Substitutions in an antibody Fv against an Asgard ABM domain-containing protein

The target is an ABM domain-containing protein from the Asgard group, or possibly one domain of it: MDSCKKDNSFVVMLKWDTMEEAHDKIKQKCILIQNVGNLLEKYQFGKTIVSYYRTGKLLLTEVDHIESILSKLFS

The starting Fv, with its heavy chain (HC) and light chain (LC) each numbered sequentially: VH: QVQLQQSGSELVRPGASVKLSCKASGYTFTDYNYHWVKQRPGQGLEWIGTIDLDADYPYYDEKFKNKATLTVDTSSSTAFMQLSSLTSEDSAVYFCTRNDIPYSNRQPFAYWGQGTLVTVSA VL: QAVVTQESALTTSPGETVTLTCRSSTGAVTTDNYANWVQEKPDHFFTGLIGDTNKRFPGVPARFSGSLIGHKAALTITGAQTEDESVYFCALQIKTSWVFGGGTKLTVL

Backbone model:
Amino acid sequence: MDSCKKDNSFVVMLKWDTMEEAHDKIKQKCILIQNVGNLLEKYQFGKTIVSYYRTGKLLLTEVDHIESILSKLFS
Amino acid sequence: QVQLQQSGSELVRPGASVKLSCKASGYTFTDYNYHWVKQRPGQGLEWIGTIDLDADYPYYDEKFKNKATLTVDTSSSTAFMQLSSLTSEDSAVYFCTRNDIPYSNRQPFAYWGQGTLVTVSA
Amino acid sequence: QAVVTQESALTTSPGETVTLTCRSSTGAVTTDNYANWVQEKPDHFFTGLIGDTNKRFPGVPARFSGSLIGHKAALTITGAQTEDESVYFCALQIKTSWVFGGGTKLTVL
Repeated sequence: MDSCKKDNSFVVMLKWDTMEEAHDKIKQKCILIQNVGNLLEKYQFGKTIVSYYRTGKLLLTEVDHIESILSKLFS
Repeated sequence: QVQLQQSGSELVRPGASVKLSCKASGYTFTDYNYHWVKQRPGQGLEWIGTIDLDADYPYYDEKFKNKATLTVDTSSSTAFMQLSSLTSEDSAVYFCTRNDIPYSNRQPFAYWGQGTLVTVSA
Repeated sequence: QAVVTQESALTTSPGETVTLTCRSSTGAVTTDNYANWVQEKPDHFFTGLIGDTNKRFPGVPARFSGSLIGHKAALTITGAQTEDESVYFCALQIKTSWVFGGGTKLTVL
């Protein structure tokens, strides 16, 4: 899992074999706010915006503590 | 046994505020989210908002974001909703609910409190 | 503003199968609307039945099932019983809000 901070933003790359489980957990815990066809889904988790790309890329914006958010989303 | 015990009926004046409570028992309070629903006499149901204890965040329907404030007190296992600037349109029965699966947003209406009647009367 | 529509009333008999539907003004109902079904009995006694389209909550009788039929969410009661006489609400997540239908009064005669 890779992340890169930019303006309290992080990019996370999901592994192929965990993508479906990760997607289901995001759908379970987050509020869907935008769906752009079959390419991108945007979710709200509190003040954090989670963008799920079909490629397995996650973009998290407005993140205070990346490790905490990832633990909450995927545990 | 999951229980959500709500506070008693309220008779209040227009312009006042009221704080309703929802005390949880029979499970670990902090593993779940809490939701609030309004039912006006002879009418259907409206979702007011959800306080998400994982995200530590209150979500509101747009209609209620300047009317309702959702909070929790984890030490007493109690969720609260404060309603402000009351008008006759706020006269209703208010319910708290809990989701079925910990922190899930897919089933917010699994368990229901008994409701609190709020009557706003001049 | 999204509107969720249900049949206002349905009548069935003990032992029959009845299906209640839940339609959205914003388009077809999908699994991304996470349909929930709730039963109201007299004096504001509410019980959750179904969430996430088709998942029965613990303790809900197996005769209740949730599904998508066509472009609507559906609650099917297979082998209705007299105690199933109630008002049934659906709720759909539409954008960032939950929107309830107007409720279906089910009569079992």

Every structure here, and every gain, loss or lack of change in binding, is computed rather than measured.

1. HC Ala55 to Lys, in CDR-H2, ranks far worse than the starting design, which remains the template. The alanine methyl group rests on Phe45 in a strand of the target. A long, charged side chain is probably a poor partner for this aromatic surface, although the variant cannot be placed reliably enough to show its contacts.

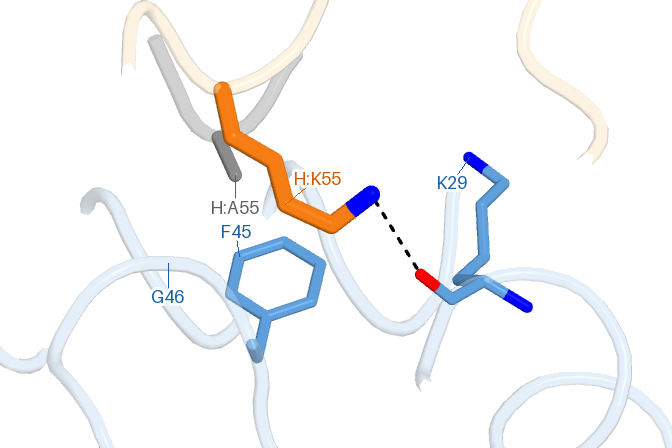
HC Ala55 to Lys beside target Lys29, Phe45 and Gly46, with the old side chain gray, the new one orange and target residues blue. Throughout, dashed lines are the polar contacts of just the one model drawn; the description keeps to bonds found in a majority of the models.

2. HC Tyr57 to Leu in CDR-H2, together with HC Asn105 to Leu in CDR-H3, greatly reduces predicted binding. In the template, the tyrosine lies against target Gly46 and Lys47, while the asparagine touches target Ile31 and shares a backbone hydrogen bond with Gln28. The variant has no dependable binding geometry, and the loss cannot be assigned to either leucine.

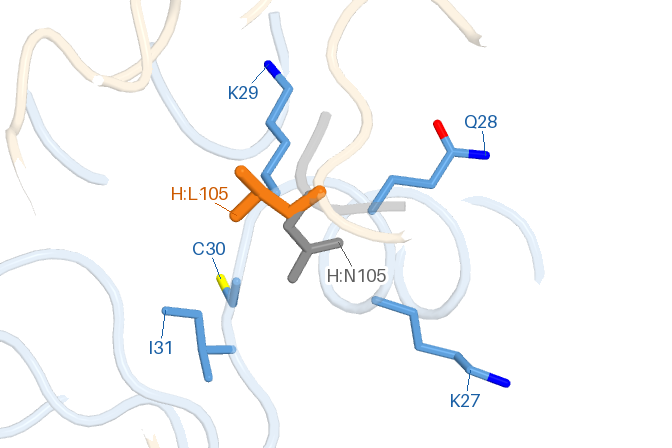
HC Asn105 to Leu, with target residues Lys27 through Ile31.

3. Combining HC Tyr57 to Arg with LC Tyr34 to Thr, in CDR-L1, also ranks far worse. The HC ring covers the target's Gly46 and Lys47 loop, whereas the LC ring only grazes target Lys27. The new contacts are uncertain. Both variants lacking HC Tyr57 fare badly, suggesting that a flat ring suits this loop, but neither isolates the position.

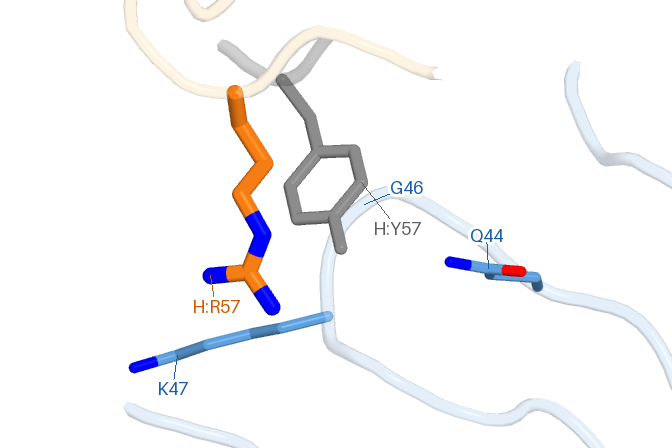
HC Tyr57 to Arg, overlaid on the template's pose, with target Gln44, Gly46 and Lys47.

4. With HC Asp54 to Leu, in CDR-H2, predicted binding is improved, and the variant becomes the template. Aspartate forms a salt bridge with target Lys29. Leucine instead packs against that lysine, while retaining contact with target Phe45 and Lys72 and the backbone hydrogen bond to Lys72. Lysine has a long hydrocarbon stem, so two lysines and a phenylalanine plausibly offer a site that rewards nonpolar packing more than charge pairing.

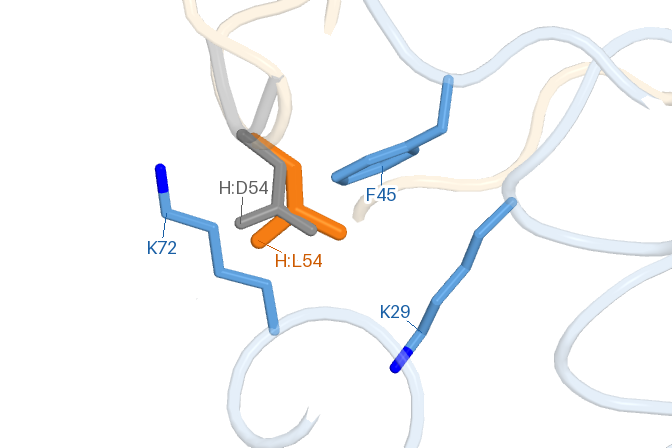
HC Asp54 to Leu among target Lys29, Phe45 and Lys72.

5. HC Tyr59 to Phe, also in CDR-H2, ranks worse than the new template. The ring still lies against target Ile31, Gln44 and Gly46, but without its hydroxyl it cannot hydrogen-bond to the Gly46 backbone. That bond is a likely part of the cost. CDR-H3 contacts shift too, however, and HC Arg106 loses its salt bridge to target Asp24.

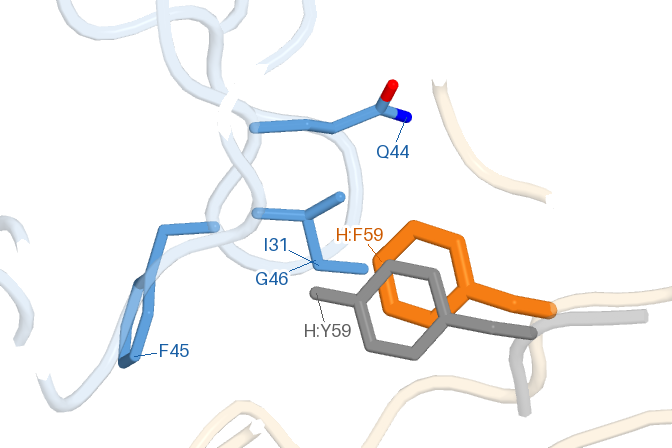
HC Tyr59 to Phe, with target Ile31, Gln44, Phe45 and Gly46.

6. LC Gln93 to Tyr, in CDR-L3, leaves predicted binding essentially unchanged and is not kept. Glutamine only brushes target Ile31, whereas tyrosine reaches the backbone of target Leu32 with a hydrogen bond. Packing is redistributed elsewhere, including the loss of contact between LC Thr96 and target Ile31, which may offset the new bond.

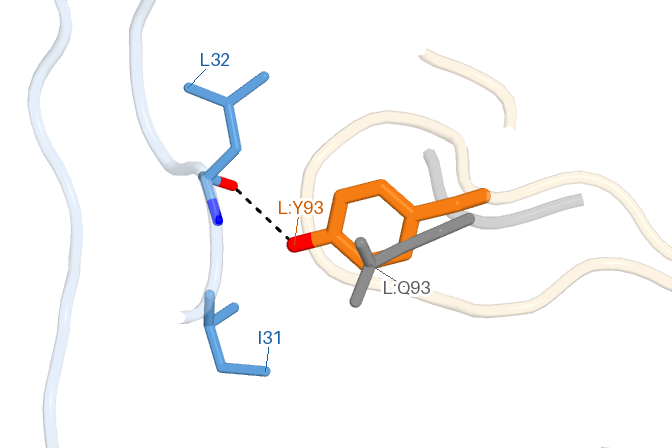
LC Gln93 to Tyr near target Ile31 and Leu32.

7. Predicted binding is reduced when HC Leu54 to Gly accompanies HC Ile101 to Thr in CDR-H3. Glycine gives up leucine's packing against target Lys29 and keeps only faint contact with Phe45 and Lys72. Both residues at HC position 101 merely skim target Gln28. The contacts point toward the missing leucine side chain, though the two effects are not separated.

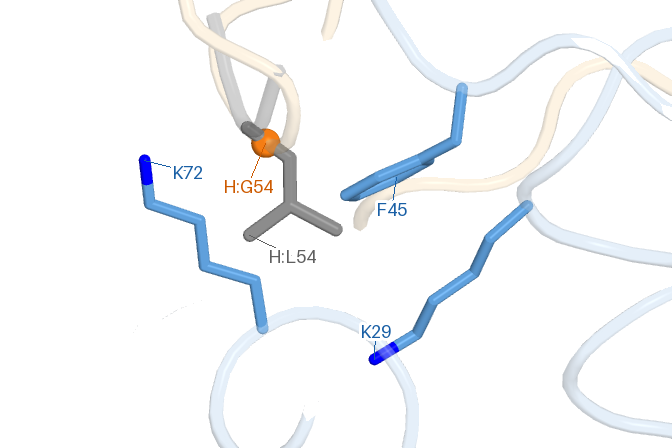
HC Leu54 to Gly, with target Lys29, Phe45 and Lys72.

8. The pair HC Ala55 to Val and HC Tyr59 to Ser ranks far worse. Valine keeps alanine's contact with target Phe45 and adds Gly46. Serine hydrogen-bonds to target Gln44, but loses both the tyrosine's packing across Ile31, Gln44 and Gly46 and its bond to the Gly46 backbone. The salt bridge from HC Arg106 to target Asp24 also disappears. Removing the ring seems the likelier cause, but this trial alone cannot clear the valine.

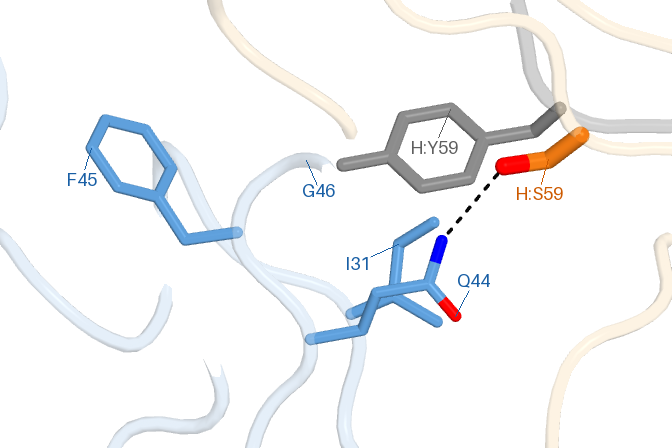
HC Tyr59 to Ser beside target Ile31, Gln44, Phe45 and Gly46.

9. HC Asn105 to Gln and LC Thr96 to Val, in CDR-L3, together rank better, and both enter the template. Glutamine preserves asparagine's hydrogen bonds to the backbone of target Gln28 and Lys29 and, being one methylene longer, also packs along Lys29, Cys30 and Ile31. Valine touches target Ile31 and Ile33 more lightly than threonine does. The broader glutamine contact may explain the gain, although the credit belongs to the pair. The gain comes despite the loss of the salt bridge between HC Arg106 and target Asp24.

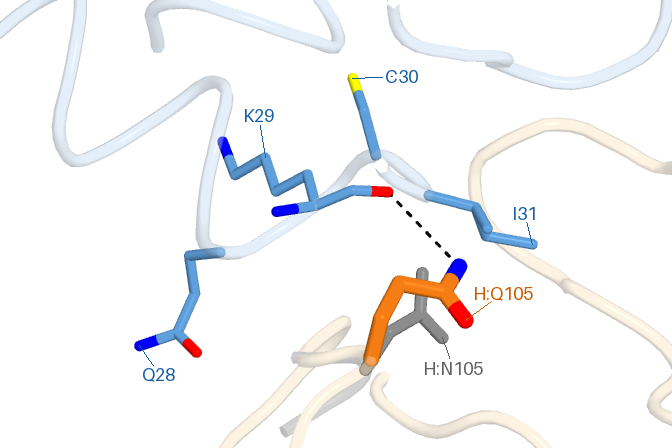
HC Asn105 to Gln along target Gln28, Lys29, Cys30 and Ile31.

10. LC Tyr34 to Ser improves predicted binding and is carried forward. The tyrosine only grazes target Lys27, and serine makes no lasting contact with the target, so the effect appears indirect. In CDR-H3, HC Ser104 trades packing against target Gln28 for a hydrogen bond to its backbone, and HC Gln107 gains a hydrogen bond to the same residue. A smaller LC side chain may let that loop settle around Gln28, even as it gives up some contact with target Lys27 and Lys29.

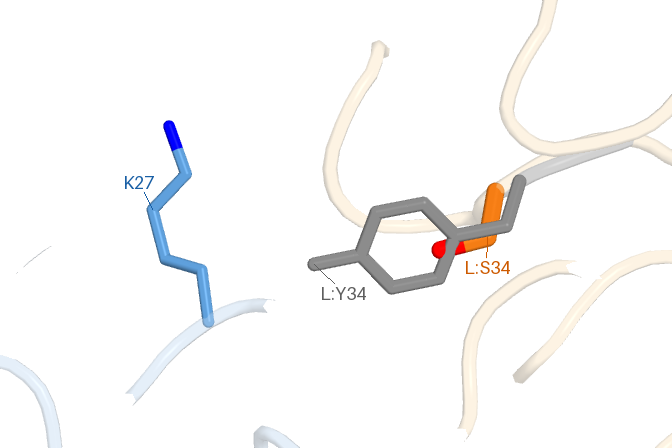
LC Tyr34 to Ser, shown with target Lys27.

11. HC Arg106 to Ser, in CDR-H3, ranks about level with the template, which is retained. Arginine leans on target Gln28, while serine has no stable partner on the target. HC Ser104 and Gln107 lose their hydrogen bonds to Gln28, but HC Pro102 gains one through its backbone, and HC Gln105 regains its bond to the target Lys29 backbone. The two networks seem roughly equivalent.

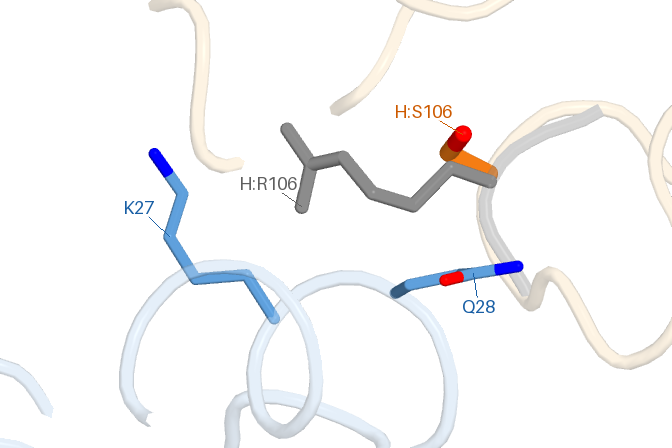
HC Arg106 to Ser near target Lys27 and Gln28.

12. A variant carrying HC Leu54 to Ala and LC Val96 to Thr ranks worse. Alanine still meets target Phe45 but loses the packing against Lys29 and Lys72, along with the backbone hydrogen bond to Lys72. Threonine, like valine, only brushes target Ile31, Ile33 and Gln44. As in trial 7, the result is consistent with a need for bulk at HC position 54, with the same caution about a second substitution.

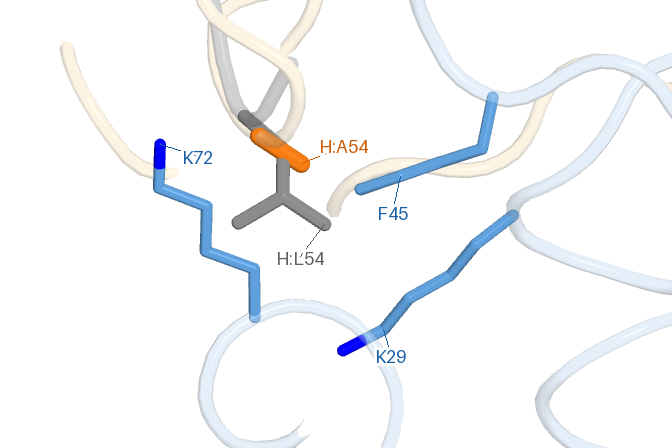
HC Leu54 to Ala among target Lys29, Phe45 and Lys72.

13. On its own, HC Ala55 to Val makes no appreciable difference to predicted binding, and alanine stays. Valine extends the contact from target Phe45 to Gly46 without evident benefit. The site thus appears to accept a small nonpolar residue much more readily than lysine. This also implicates HC Tyr59 to Ser in the large loss of trial 8, although the template has since changed.

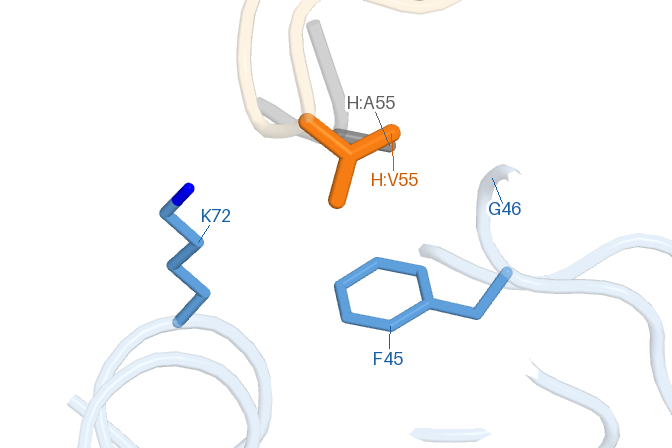
HC Ala55 to Val, with target Phe45, Gly46 and Lys72.

14. HC Tyr59 to Phe, now paired with HC Ser104 to Asp in CDR-H3, ranks about the same, and neither is adopted. Phenylalanine again keeps the ring contacts and loses the bond to the target Gly46 backbone. Aspartate packs against target Gln28 in place of serine's hydrogen bonds, while HC Pro102 and Gln105 gain bonds to target Gln28 and Lys29, respectively. Either the rearranged loop compensates for the missing hydroxyl, or the hydroxyl matters less in this template than in trial 5; the contacts do not settle which.

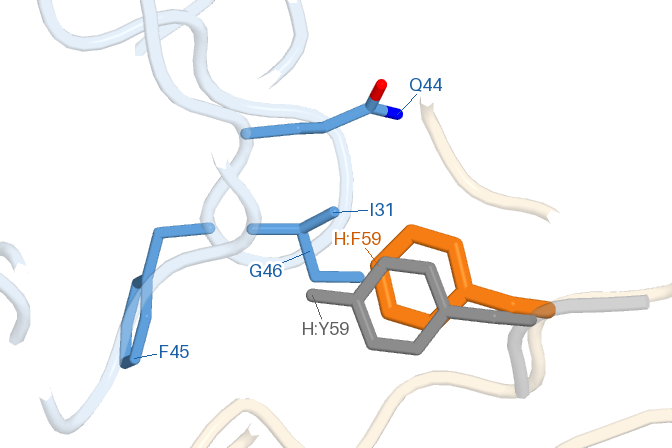
HC Tyr59 to Phe against target Ile31, Gln44, Phe45 and Gly46.

15. Predicted binding is about unchanged by LC Val96 to Leu, so valine remains. The longer side chain turns glancing contacts with target Ile31, Ile33 and Gln44 into firm packing, but HC Tyr59 stops packing against Gln44. The two binder residues may compete for the same surface, leaving little net gain.

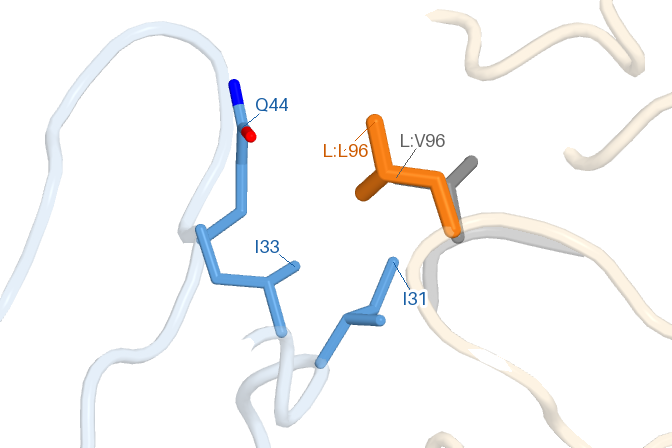
LC Val96 to Leu beside target Ile31, Ile33 and Gln44.

16. HC Arg106 to Tyr reduces predicted binding. Tyrosine keeps the contact with target Gln28, adds packing against Lys27, and hydrogen-bonds to the backbone of Lys27, Cys30 and Leu32. HC Ser104 and Gln107 lose their bonds to target Gln28, but they do so without penalty in trial 11, so the contacts do not explain the decline. Accommodating the rigid ring may carry a cost of its own.

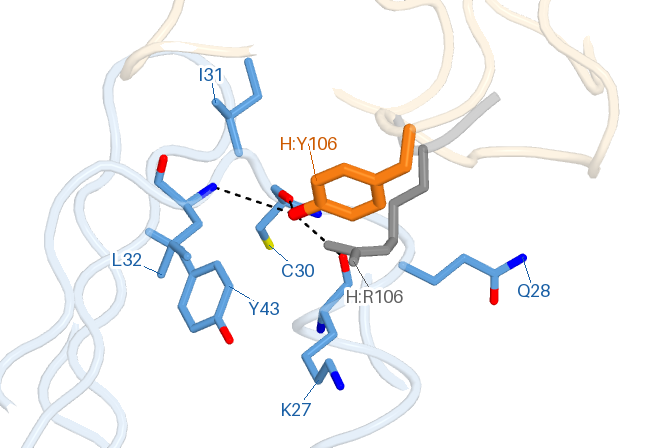
HC Arg106 to Tyr, with target Lys27, Gln28, Cys30, Ile31, Leu32 and Tyr43.

17. LC Lys95 to Ala, in CDR-L3, ranks on a par with the template and is not kept. Both residues make only marginal contact with the target strand at Ile31, Leu32 and Ile33. Neither the length nor the charge of the lysine seems to contribute much.

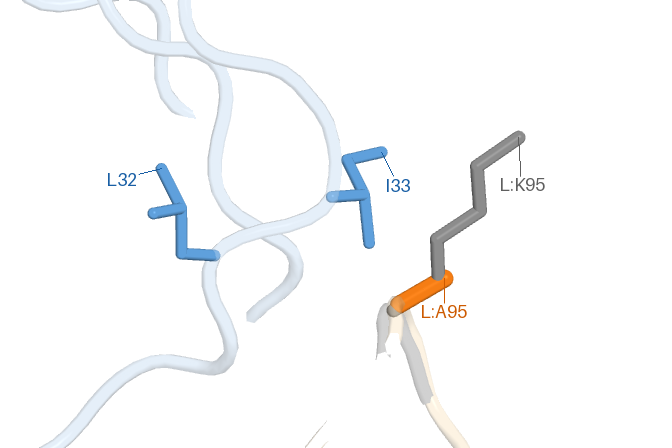
LC Lys95 to Ala near target Leu32 and Ile33.

The best design is the template from trial 10, which carries HC Asp54 to Leu, HC Asn105 to Gln, LC Tyr34 to Ser and LC Thr96 to Val. It ranks far better than the starting Fv, and its interface is predicted with confidence.

Its sequence: VH: QVQLQQSGSELVRPGASVKLSCKASGYTFTDYNYHWVKQRPGQGLEWIGTIDLLADYPYYDEKFKNKATLTVDTSSSTAFMQLSSLTSEDSAVYFCTRNDIPYSQRQPFAYWGQGTLVTVSA VL: QAVVTQESALTTSPGETVTLTCRSSTGAVTTDNSANWVQEKPDHFFTGLIGDTNKRFPGVPARFSGSLIGHKAALTITGAQTEDESVYFCALQIKVSWVFGGGTKLTVL

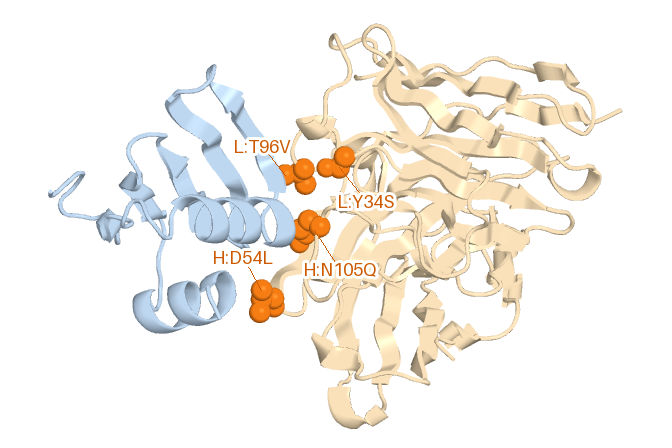
The final complex, with the target pale blue, the binder pale orange and side chains that differ from the start as orange spheres.

Against this target, the predictions favor a nonpolar and aromatic CDR-H2. Leucine at HC position 54 spans target Lys29, Phe45 and Lys72 and is preferred to aspartate, and probably to glycine or alanine. HC position 55 suits alanine or valine against target Phe45, and lysine is strongly disfavored there. Rings at HC positions 57 and 59 appear worth preserving around target Gly46, although the evidence comes from paired substitutions. Tyrosine is the safer ring at 59, where it can also hydrogen-bond to the target backbone.

In CDR-H3, the predictions favor polar residues around target Gln28, with HC Gln105, introduced alongside LC Val96, lying along target Lys29 to Ile31. Serine at LC position 34 seems to help this loop indirectly. HC position 106 accepts arginine or serine, but tyrosine is best avoided despite its added contacts. The single substitutions at LC positions 93, 95 and 96 change little. Overall, predicted binding appears to depend more on well-fitted packing and hydrogen bonds than on salt bridges.